# Side-chain edits to a minibinder against a Gemmata carboxypeptidase regulatory-like domain-containing protein

The binder covered the target's N-terminal helix, a patch of strands and the proline-containing loops beside them. The target was a carboxypeptidase regulatory-like domain-containing protein from Gemmata, possibly a single domain of it, and the binder was a helical, 71-residue miniprotein. All structures and binding effects described here were computed, not measured.

Target sequence: MASRFVSLRAGILIAIVGATGCGRGAPLAEVEGVITCSGRPLANAEVVFLPDPEQGTAGPRSSGYTDDTGRYRLTTPGGAGATAGTHRVTVRDLTTVRGPFATVGNPATSPAVPKARFAETYQSPSATPLKAVKVQPGKNVLNFELPGPGK

Starting binder sequence: SEYFERASALLYEIAANGNSEDYLNKMIYVLKESGSEEVYEKIYEKSLLFYEAGAINEDIFSKIEEFIESQ

Co-folded model of the target and the binder:
């Protein structure tokens, strides 16, 4: 009977309104740091901090891009920073993203995609080897060191 | 169940990729494969938690809810 889910939806919506009626805003914490891979700065990578709702942390994901020195700074759509709390952390290697040079129908002689600098599991929030991180209110400097592939 | 774990992982992918509809479609496919009311109920509760936390938006949550209600 589809109506049981409709009833559950109505009950949940009432609870949501009650919770949001507490009038809380979640101030953004400042987050920056350096990412290294095999002891070298990891340039041209995207880092994502995903608040983990199962750990009681609310808010949208935050992201940043590393520069030539491996430094990043997080932003959200709501501004600079990330919500305080527990986040799952992923890192995506932007040097392995296929660009226009690789899109010409991949003829048999196309150059190989650049070798990944670290394992692809780092970009999956359910598989990332990085430990969950606690973001404190205020300013955070959070550094990461990734092993190279197969090492 | 294995289906619940797969759907749960895809929910995290939706959130981590900015409300990705591609990952949403994959999750709906996994739910269809399960055919399990228990999996539907568990995923509904987790999706609501994610929506209340702001990890997924209303459009994503509504589509999950519409699918589950149609079962």
């Amino acid at each position: 009977m589809a109506s049981r889910f409709v009833s559950l939806r109505a009950g949940i919506l009432i609870a949501i309104v009650g919770a949001t009626g507490c009038g809380r805003g979640a101030p953004l914490a400042e987050v920056e740091g350096v990412i290294t891979c095999s002891g070298r700065p990891l340039a041209n990578a995207e880092v994502v901090f995903l608040p983990d709702p199962e750990q009681g942390t609310a808010g949208p994901r935050s992201s940043g891009y590393t520069d030539d020195t491996g430094r990043y700074r997080l932003t959200t759509p709501g501004g600079a920073g990330a919500t305080a709390g527990t986040h799952r952390v992923t890192v995506r290697d932007l040097t392995t993203v296929r660009g226009p040079f690789a899109t010409v129908g991949n003829p048999a002689t196309s150059p190989a995609v650049p070798k990944a600098r670290f394992a692809e599991t780092y970009q999956s929030p359910s598989a990332t080897p990085l430990k969950a991180v606690k973001v404190q209110p205020g300013k955070n400097v959070l550094n990461f060191e990734l092993p190279g592939p197969g090492k | 169940s294995e289906y619940f774990e797969r759907a749960s992982a895809l929910l995290y992918e939706i959130a981590a990729n900015g409300n990705s509809e591609d990952y949403l479609n994959k999750m709906i496919y996994v739910l269809k494969e399960s055919g399990s009311e228990e999996v539907y109920e568990k995923i509904y509760e987790k999706s609501l938690l994610f929506y209340e936390a702001g990890a997924i938006n209303e459009d994503i949550f509504s589509k999950i809810e519409e699918f589950i209600e149609s079962q």

At the start, Tyr12 on binder helix 1 hydrogen-bonded to target Asp52, Glu54 and Arg88. Binder helix 3 lay against the target loop carrying Pro53 and, with helix 4, met the target's N-terminal helix. Each variant was made from the working design, the best one up to that point.

## Arginine in place of Glu45

This charge reversal on binder helix 3 left predicted affinity essentially unchanged. Glutamate had grazed target Ile12, and arginine only brushed target Leu8, so neither appeared to contribute much. Glu45 was retained.

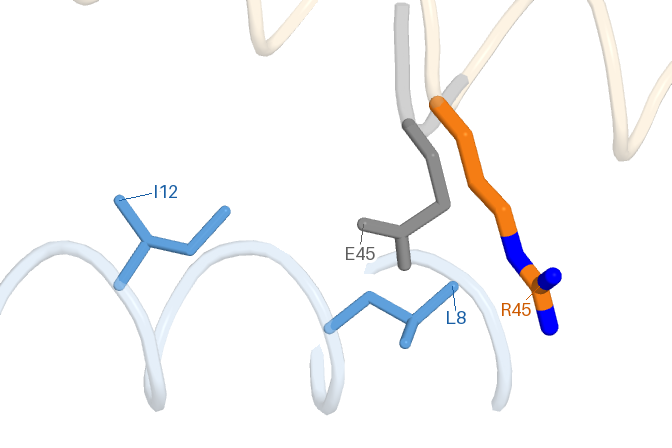
Arginine in place of binder Glu45 near target Leu8 and Ile12, with the old side chain gray, the new one orange and target residues blue. Only one of the repeated predictions is pictured each time, with dashes for its possible hydrogen bonds; the discussion ignores those that don't recur across predictions.

## Methionine in place of Phe50

With this helix 3 edit, the binder was far less likely to bind, by the model. Phenylalanine had rested against target Pro53, which methionine scarcely reached. Binder Tyr12 also lost its hydrogen bonds to target Asp52 and Arg88, and binder Leu49 came off target Pro53. Aromatic rings pack well on proline, and this one probably steadied its neighbors too. Phe50 stayed.

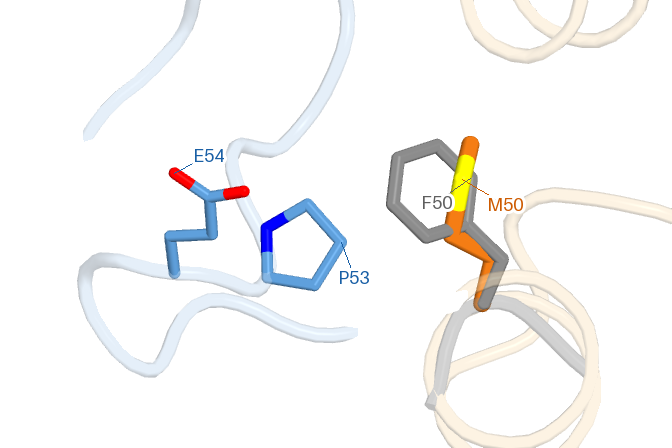
Methionine in place of binder Phe50, with target Pro53 and Glu54.

## Tryptophan in place of Leu49 and tyrosine in place of Phe50

Predicted affinity decreased sharply with these helix 3 edits, and both were dropped. The original residues had each covered target Pro53, with leucine also touching target Glu54. The variant could not be placed reliably on the target. Crowding by the larger side chains was plausible, but neither edit could be blamed alone.

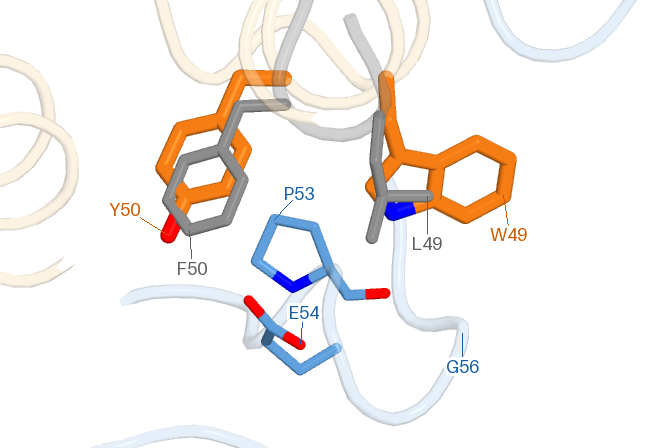
Tryptophan and tyrosine in place of binder Leu49 and Phe50, with target Pro53, Glu54 and Gly56.

## Leucine in place of Ala55

This edit in a binder loop decreased predicted affinity and was set aside. Alanine had skimmed target Pro53 and Gly59, whereas leucine pressed against target Leu50, Pro51 and Pro53. However, binder Ala53 lost its contact with target Pro53, suggesting that the added bulk disturbed an existing fit.

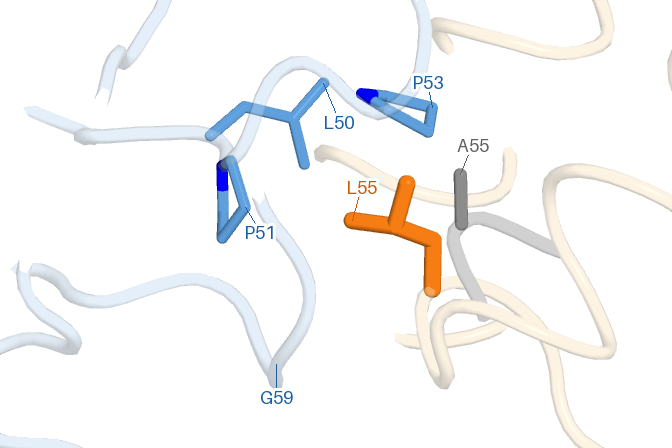
Leucine in place of binder Ala55, with target Leu50, Pro51, Pro53 and Gly59.

## Histidine in place of Ala15 and arginine in place of Lys46

This variant was more likely to bind, by the model, and became the working design. On helix 1, histidine kept alanine's contact with target Leu50, reached target Pro60 and hydrogen-bonded to the backbone of target Pro51. On helix 3, arginine preserved lysine's salt bridge to target Glu54 and added packing against it. Binder Ala16 gained contact with target Leu50, while binder Glu13 lost its hydrogen bond to target Ser124. This comparison alone could not divide the credit between the edits.

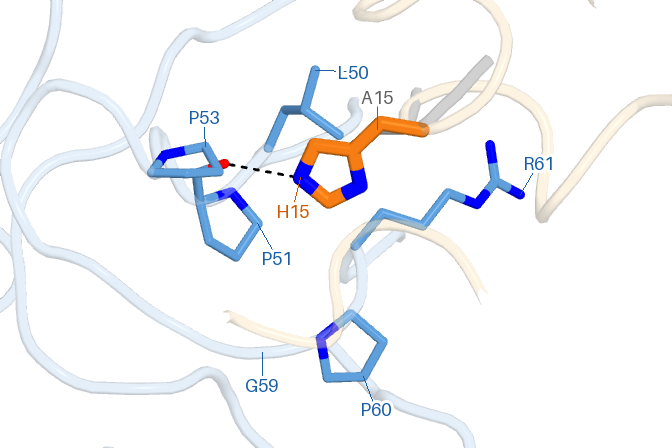
Histidine in place of binder Ala15, with target Leu50, Pro51 and Pro60.

## Isoleucine in place of Leu49

Predicted affinity decreased with this helix 3 edit, so Leu49 remained. Leucine had spanned target Pro53 and Glu54, but isoleucine met only the proline, perhaps because it branches nearer the backbone. The hydrogen bond from binder Glu13 to target Ser124 returned without making up the difference.

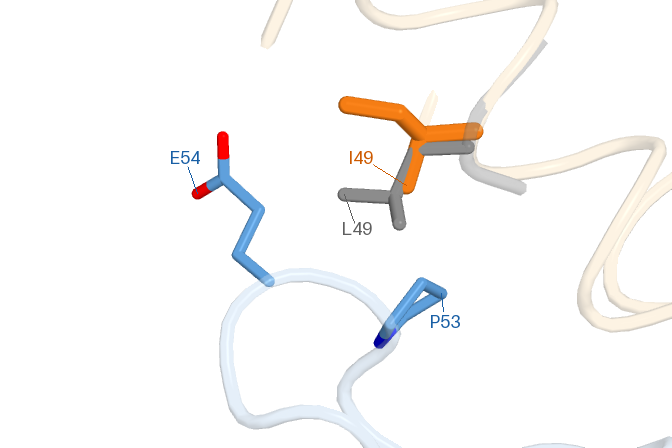
Isoleucine in place of binder Leu49, with target Pro53 and Glu54.

## Glutamine in place of Ala9 and tryptophan in place of Glu41

Together these edits made little difference to predicted affinity and were not kept. On helix 1, glutamine settled against target Ser126, which alanine had only grazed. On helix 3, tryptophan kept glutamate's contact with target Phe5 and added target Leu8, but gave up a salt bridge to target Arg4. Elsewhere, binder Glu58 and Glu65 gained polar interactions with target Arg9. Gains and losses may have canceled.

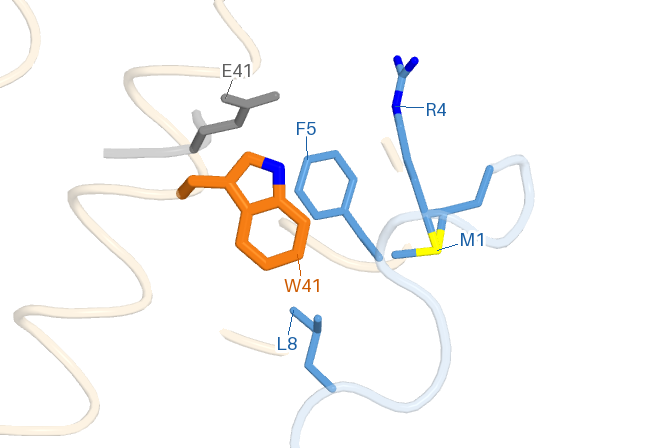
Tryptophan in place of binder Glu41, with target Arg4, Phe5 and Leu8.

## Aspartate in place of Glu58

With the shorter acid on helix 4, the binder was about as likely to bind, by the model. Neither side chain engaged the target consistently, and the working design stood.

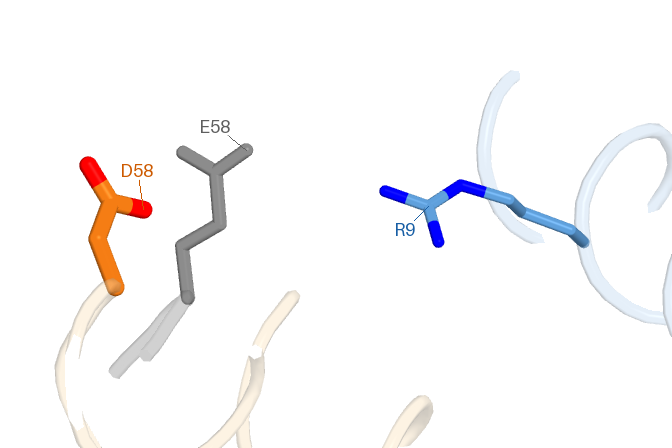
Aspartate in place of binder Glu58, with target Arg9.

## Methionine in place of His15

This helix 1 edit greatly decreased predicted affinity and was discarded. Methionine still touched target Leu50 but lacked histidine's contact with target Pro60 and its hydrogen bond to target Pro51. Binder Leu49 also parted from target Glu54. A flexible, nonpolar chain apparently could not replace a compact, hydrogen-bonding ring.

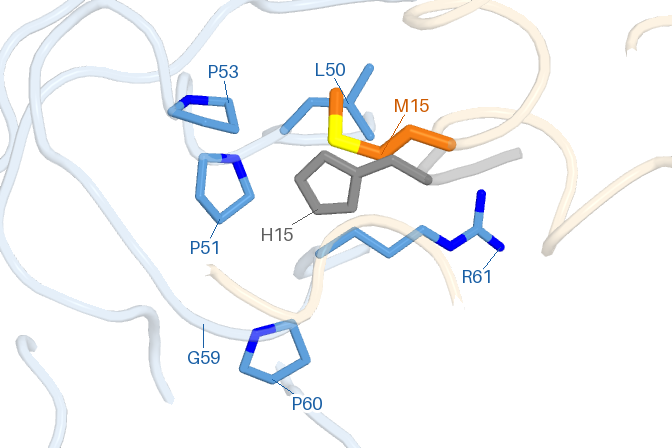
Methionine in place of binder His15, with target Leu50, Pro51 and Pro60.

## Tryptophan in place of His15

Tryptophan at the same position made the binder far less likely to bind, by the model. No dependable bound arrangement emerged to explain why, although the larger ring may not have fitted where histidine met target Leu50, Pro51 and Pro60. His15 was kept.

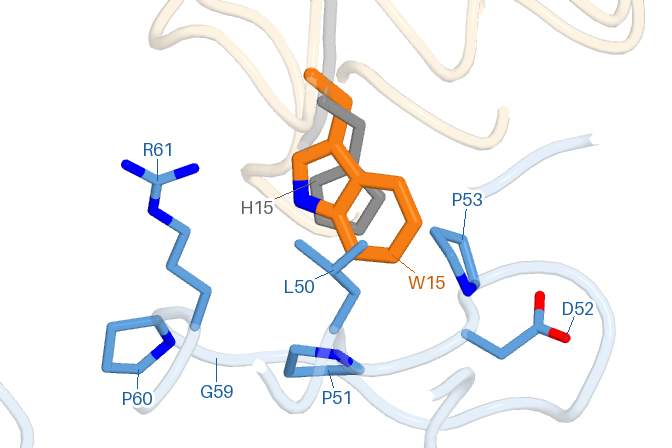
Tryptophan in place of binder His15, with target Leu50, Pro51 and Pro60.

## Serine in place of Arg46 and methionine in place of Phe50

Predicted affinity decreased steeply with this helix 3 pair, which was not adopted. The variant's position on the target was uncertain. Serine could not supply arginine's salt bridge to target Glu54, and methionine removed the ring that had covered target Pro53. Because the methionine edit had already been very costly alone, serine's share remained unknown.

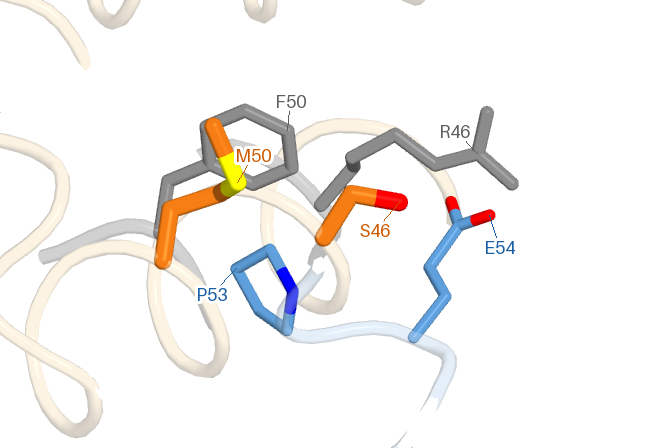
Serine and methionine in place of binder Arg46 and Phe50, with target Pro53 and Glu54.

## Arginine in place of Ser8

This helix 1 edit increased predicted affinity and entered the working design. Serine had made no lasting contact, whereas the longer, positive arginine formed a salt bridge with target Glu54. That attraction seemingly outweighed any repulsion from nearby target Arg88.

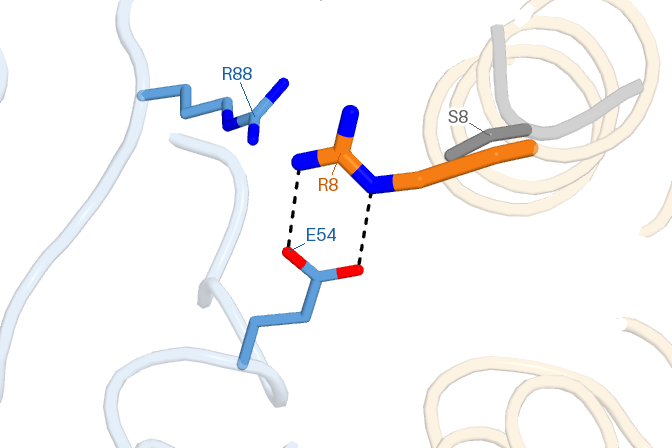
Arginine in place of binder Ser8, with target Glu54 and Arg88.

## Lysine in place of Glu52 and valine in place of Ala53

These helix 3 edits left the binder less likely to bind, by the model, and neither was retained. Glutamate had lain against target Leu13 and Ile16, while lysine merely brushed target Ala19. Valine kept alanine's contacts with target Pro53 and Ala58 but lost the hydrogen bond between its backbone and that of target Gly59. The binder shifted, gaining some packing elsewhere but losing the salt bridge from its Glu37 to target Arg4. Either edit could have caused the movement.

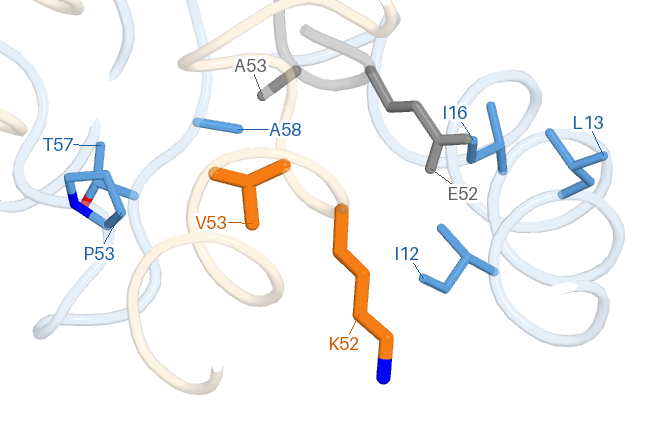
Lysine and valine in place of binder Glu52 and Ala53, with target Leu13, Ile16, Pro53 and Ala58.

## Histidine in place of Glu41 and isoleucine in place of Glu52

Predicted affinity held roughly steady with these helix 3 edits, and the working design was unchanged. Like tryptophan earlier, histidine stayed on target Phe5 and traded the salt bridge to target Arg4 for contact with target Leu8. Isoleucine kept target Ile16 but lost target Leu13. Neither glutamate seemed essential.

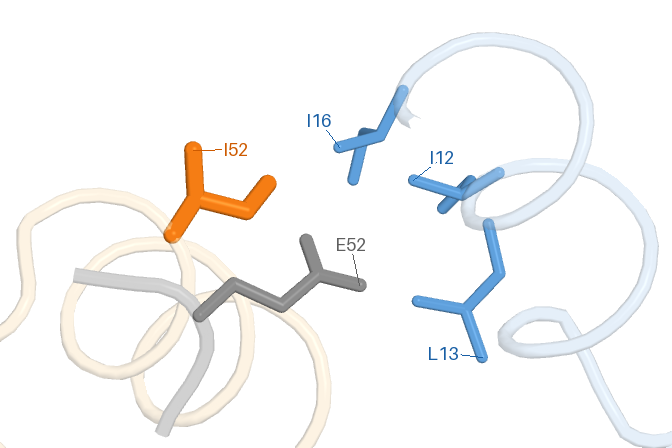
Isoleucine in place of binder Glu52, with target Ile12, Leu13 and Ile16.

## Leucine in place of Ala16

Predicted affinity increased with this helix 1 edit, which was carried forward. Leucine preserved alanine's contacts with target Leu50 and Pro125 and its backbone hydrogen bond to target Arg61, and also reached target Val48. Fuller coverage of this hydrophobic patch probably outweighed the packing lost between binder Leu48 and target Arg9, and between binder Glu52 and target Leu13.

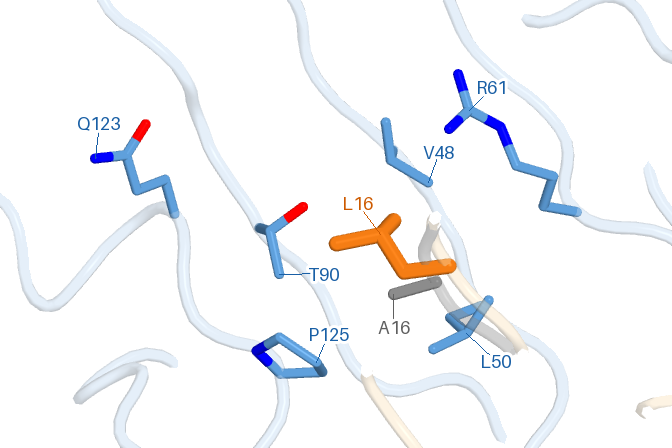
Leucine in place of binder Ala16, with target Val48, Leu50, Arg61 and Pro125.

## Lysine in place of Arg46

Restoring lysine on helix 3 left predicted affinity about the same, and Arg46 stayed. Both residues lay against target Glu54 and formed a salt bridge with it. This suggested that binder His15 had supplied most of the earlier paired gain, although the design had since acquired other edits.

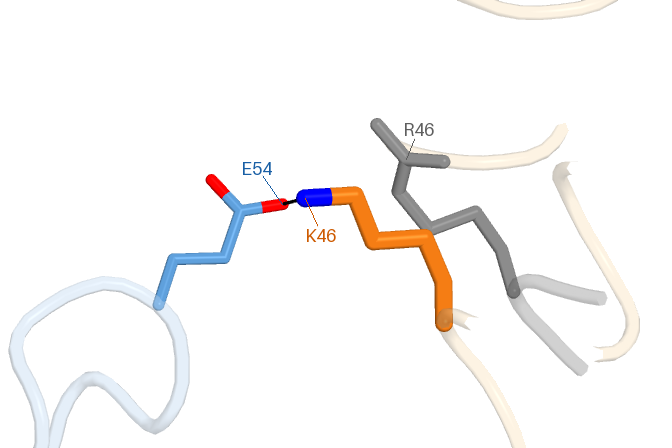
Lysine in place of binder Arg46, with target Glu54.

## The design with Arg8, His15, Leu16 and Arg46

The best design overall carried these four edits and was far more likely to bind, by the model, than the starting binder. Its interface was predicted with confidence.

Final binder sequence: SEYFERARALLYEIHLNGNSEDYLNKMIYVLKESGSEEVYEKIYERSLLFYEAGAINEDIFSKIEEFIESQ

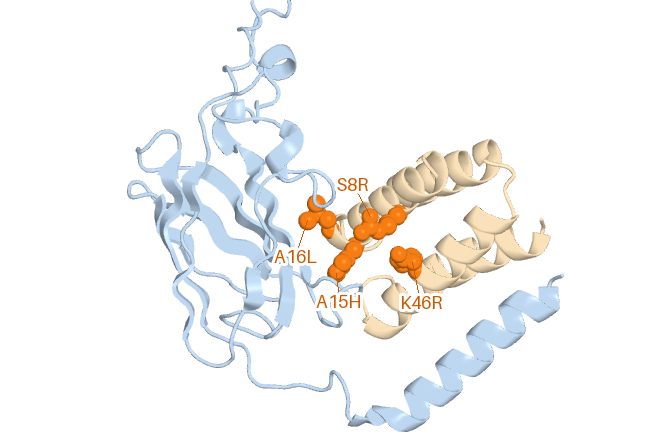
The whole final complex, with the target pale blue, the binder pale orange and side chains that differ from the start as orange spheres.

The predictions favored a binder fitted closely around target Leu50, Pro53 and Glu54. On binder helix 1, this meant Tyr12 for its hydrogen bonds, histidine at 15 to bond to the target backbone, and leucine at 16 to cover the hydrophobic patch. On helix 3, it meant Leu49 and aromatic Phe50 against target Pro53, with Ala53 beside target Gly59. Target Glu54 was best served by positive partners: arginine at binder position 8 and either arginine or lysine at 46.

The predictions disfavored methionine or tryptophan at binder position 15, isoleucine at 49, methionine at 50 and leucine at 55, as well as the pairs Trp49 with Tyr50 and Lys52 with Val53. Variants at binder positions 9, 41, 45 and 58 changed little, and extra contacts alone did not reliably increase predicted affinity.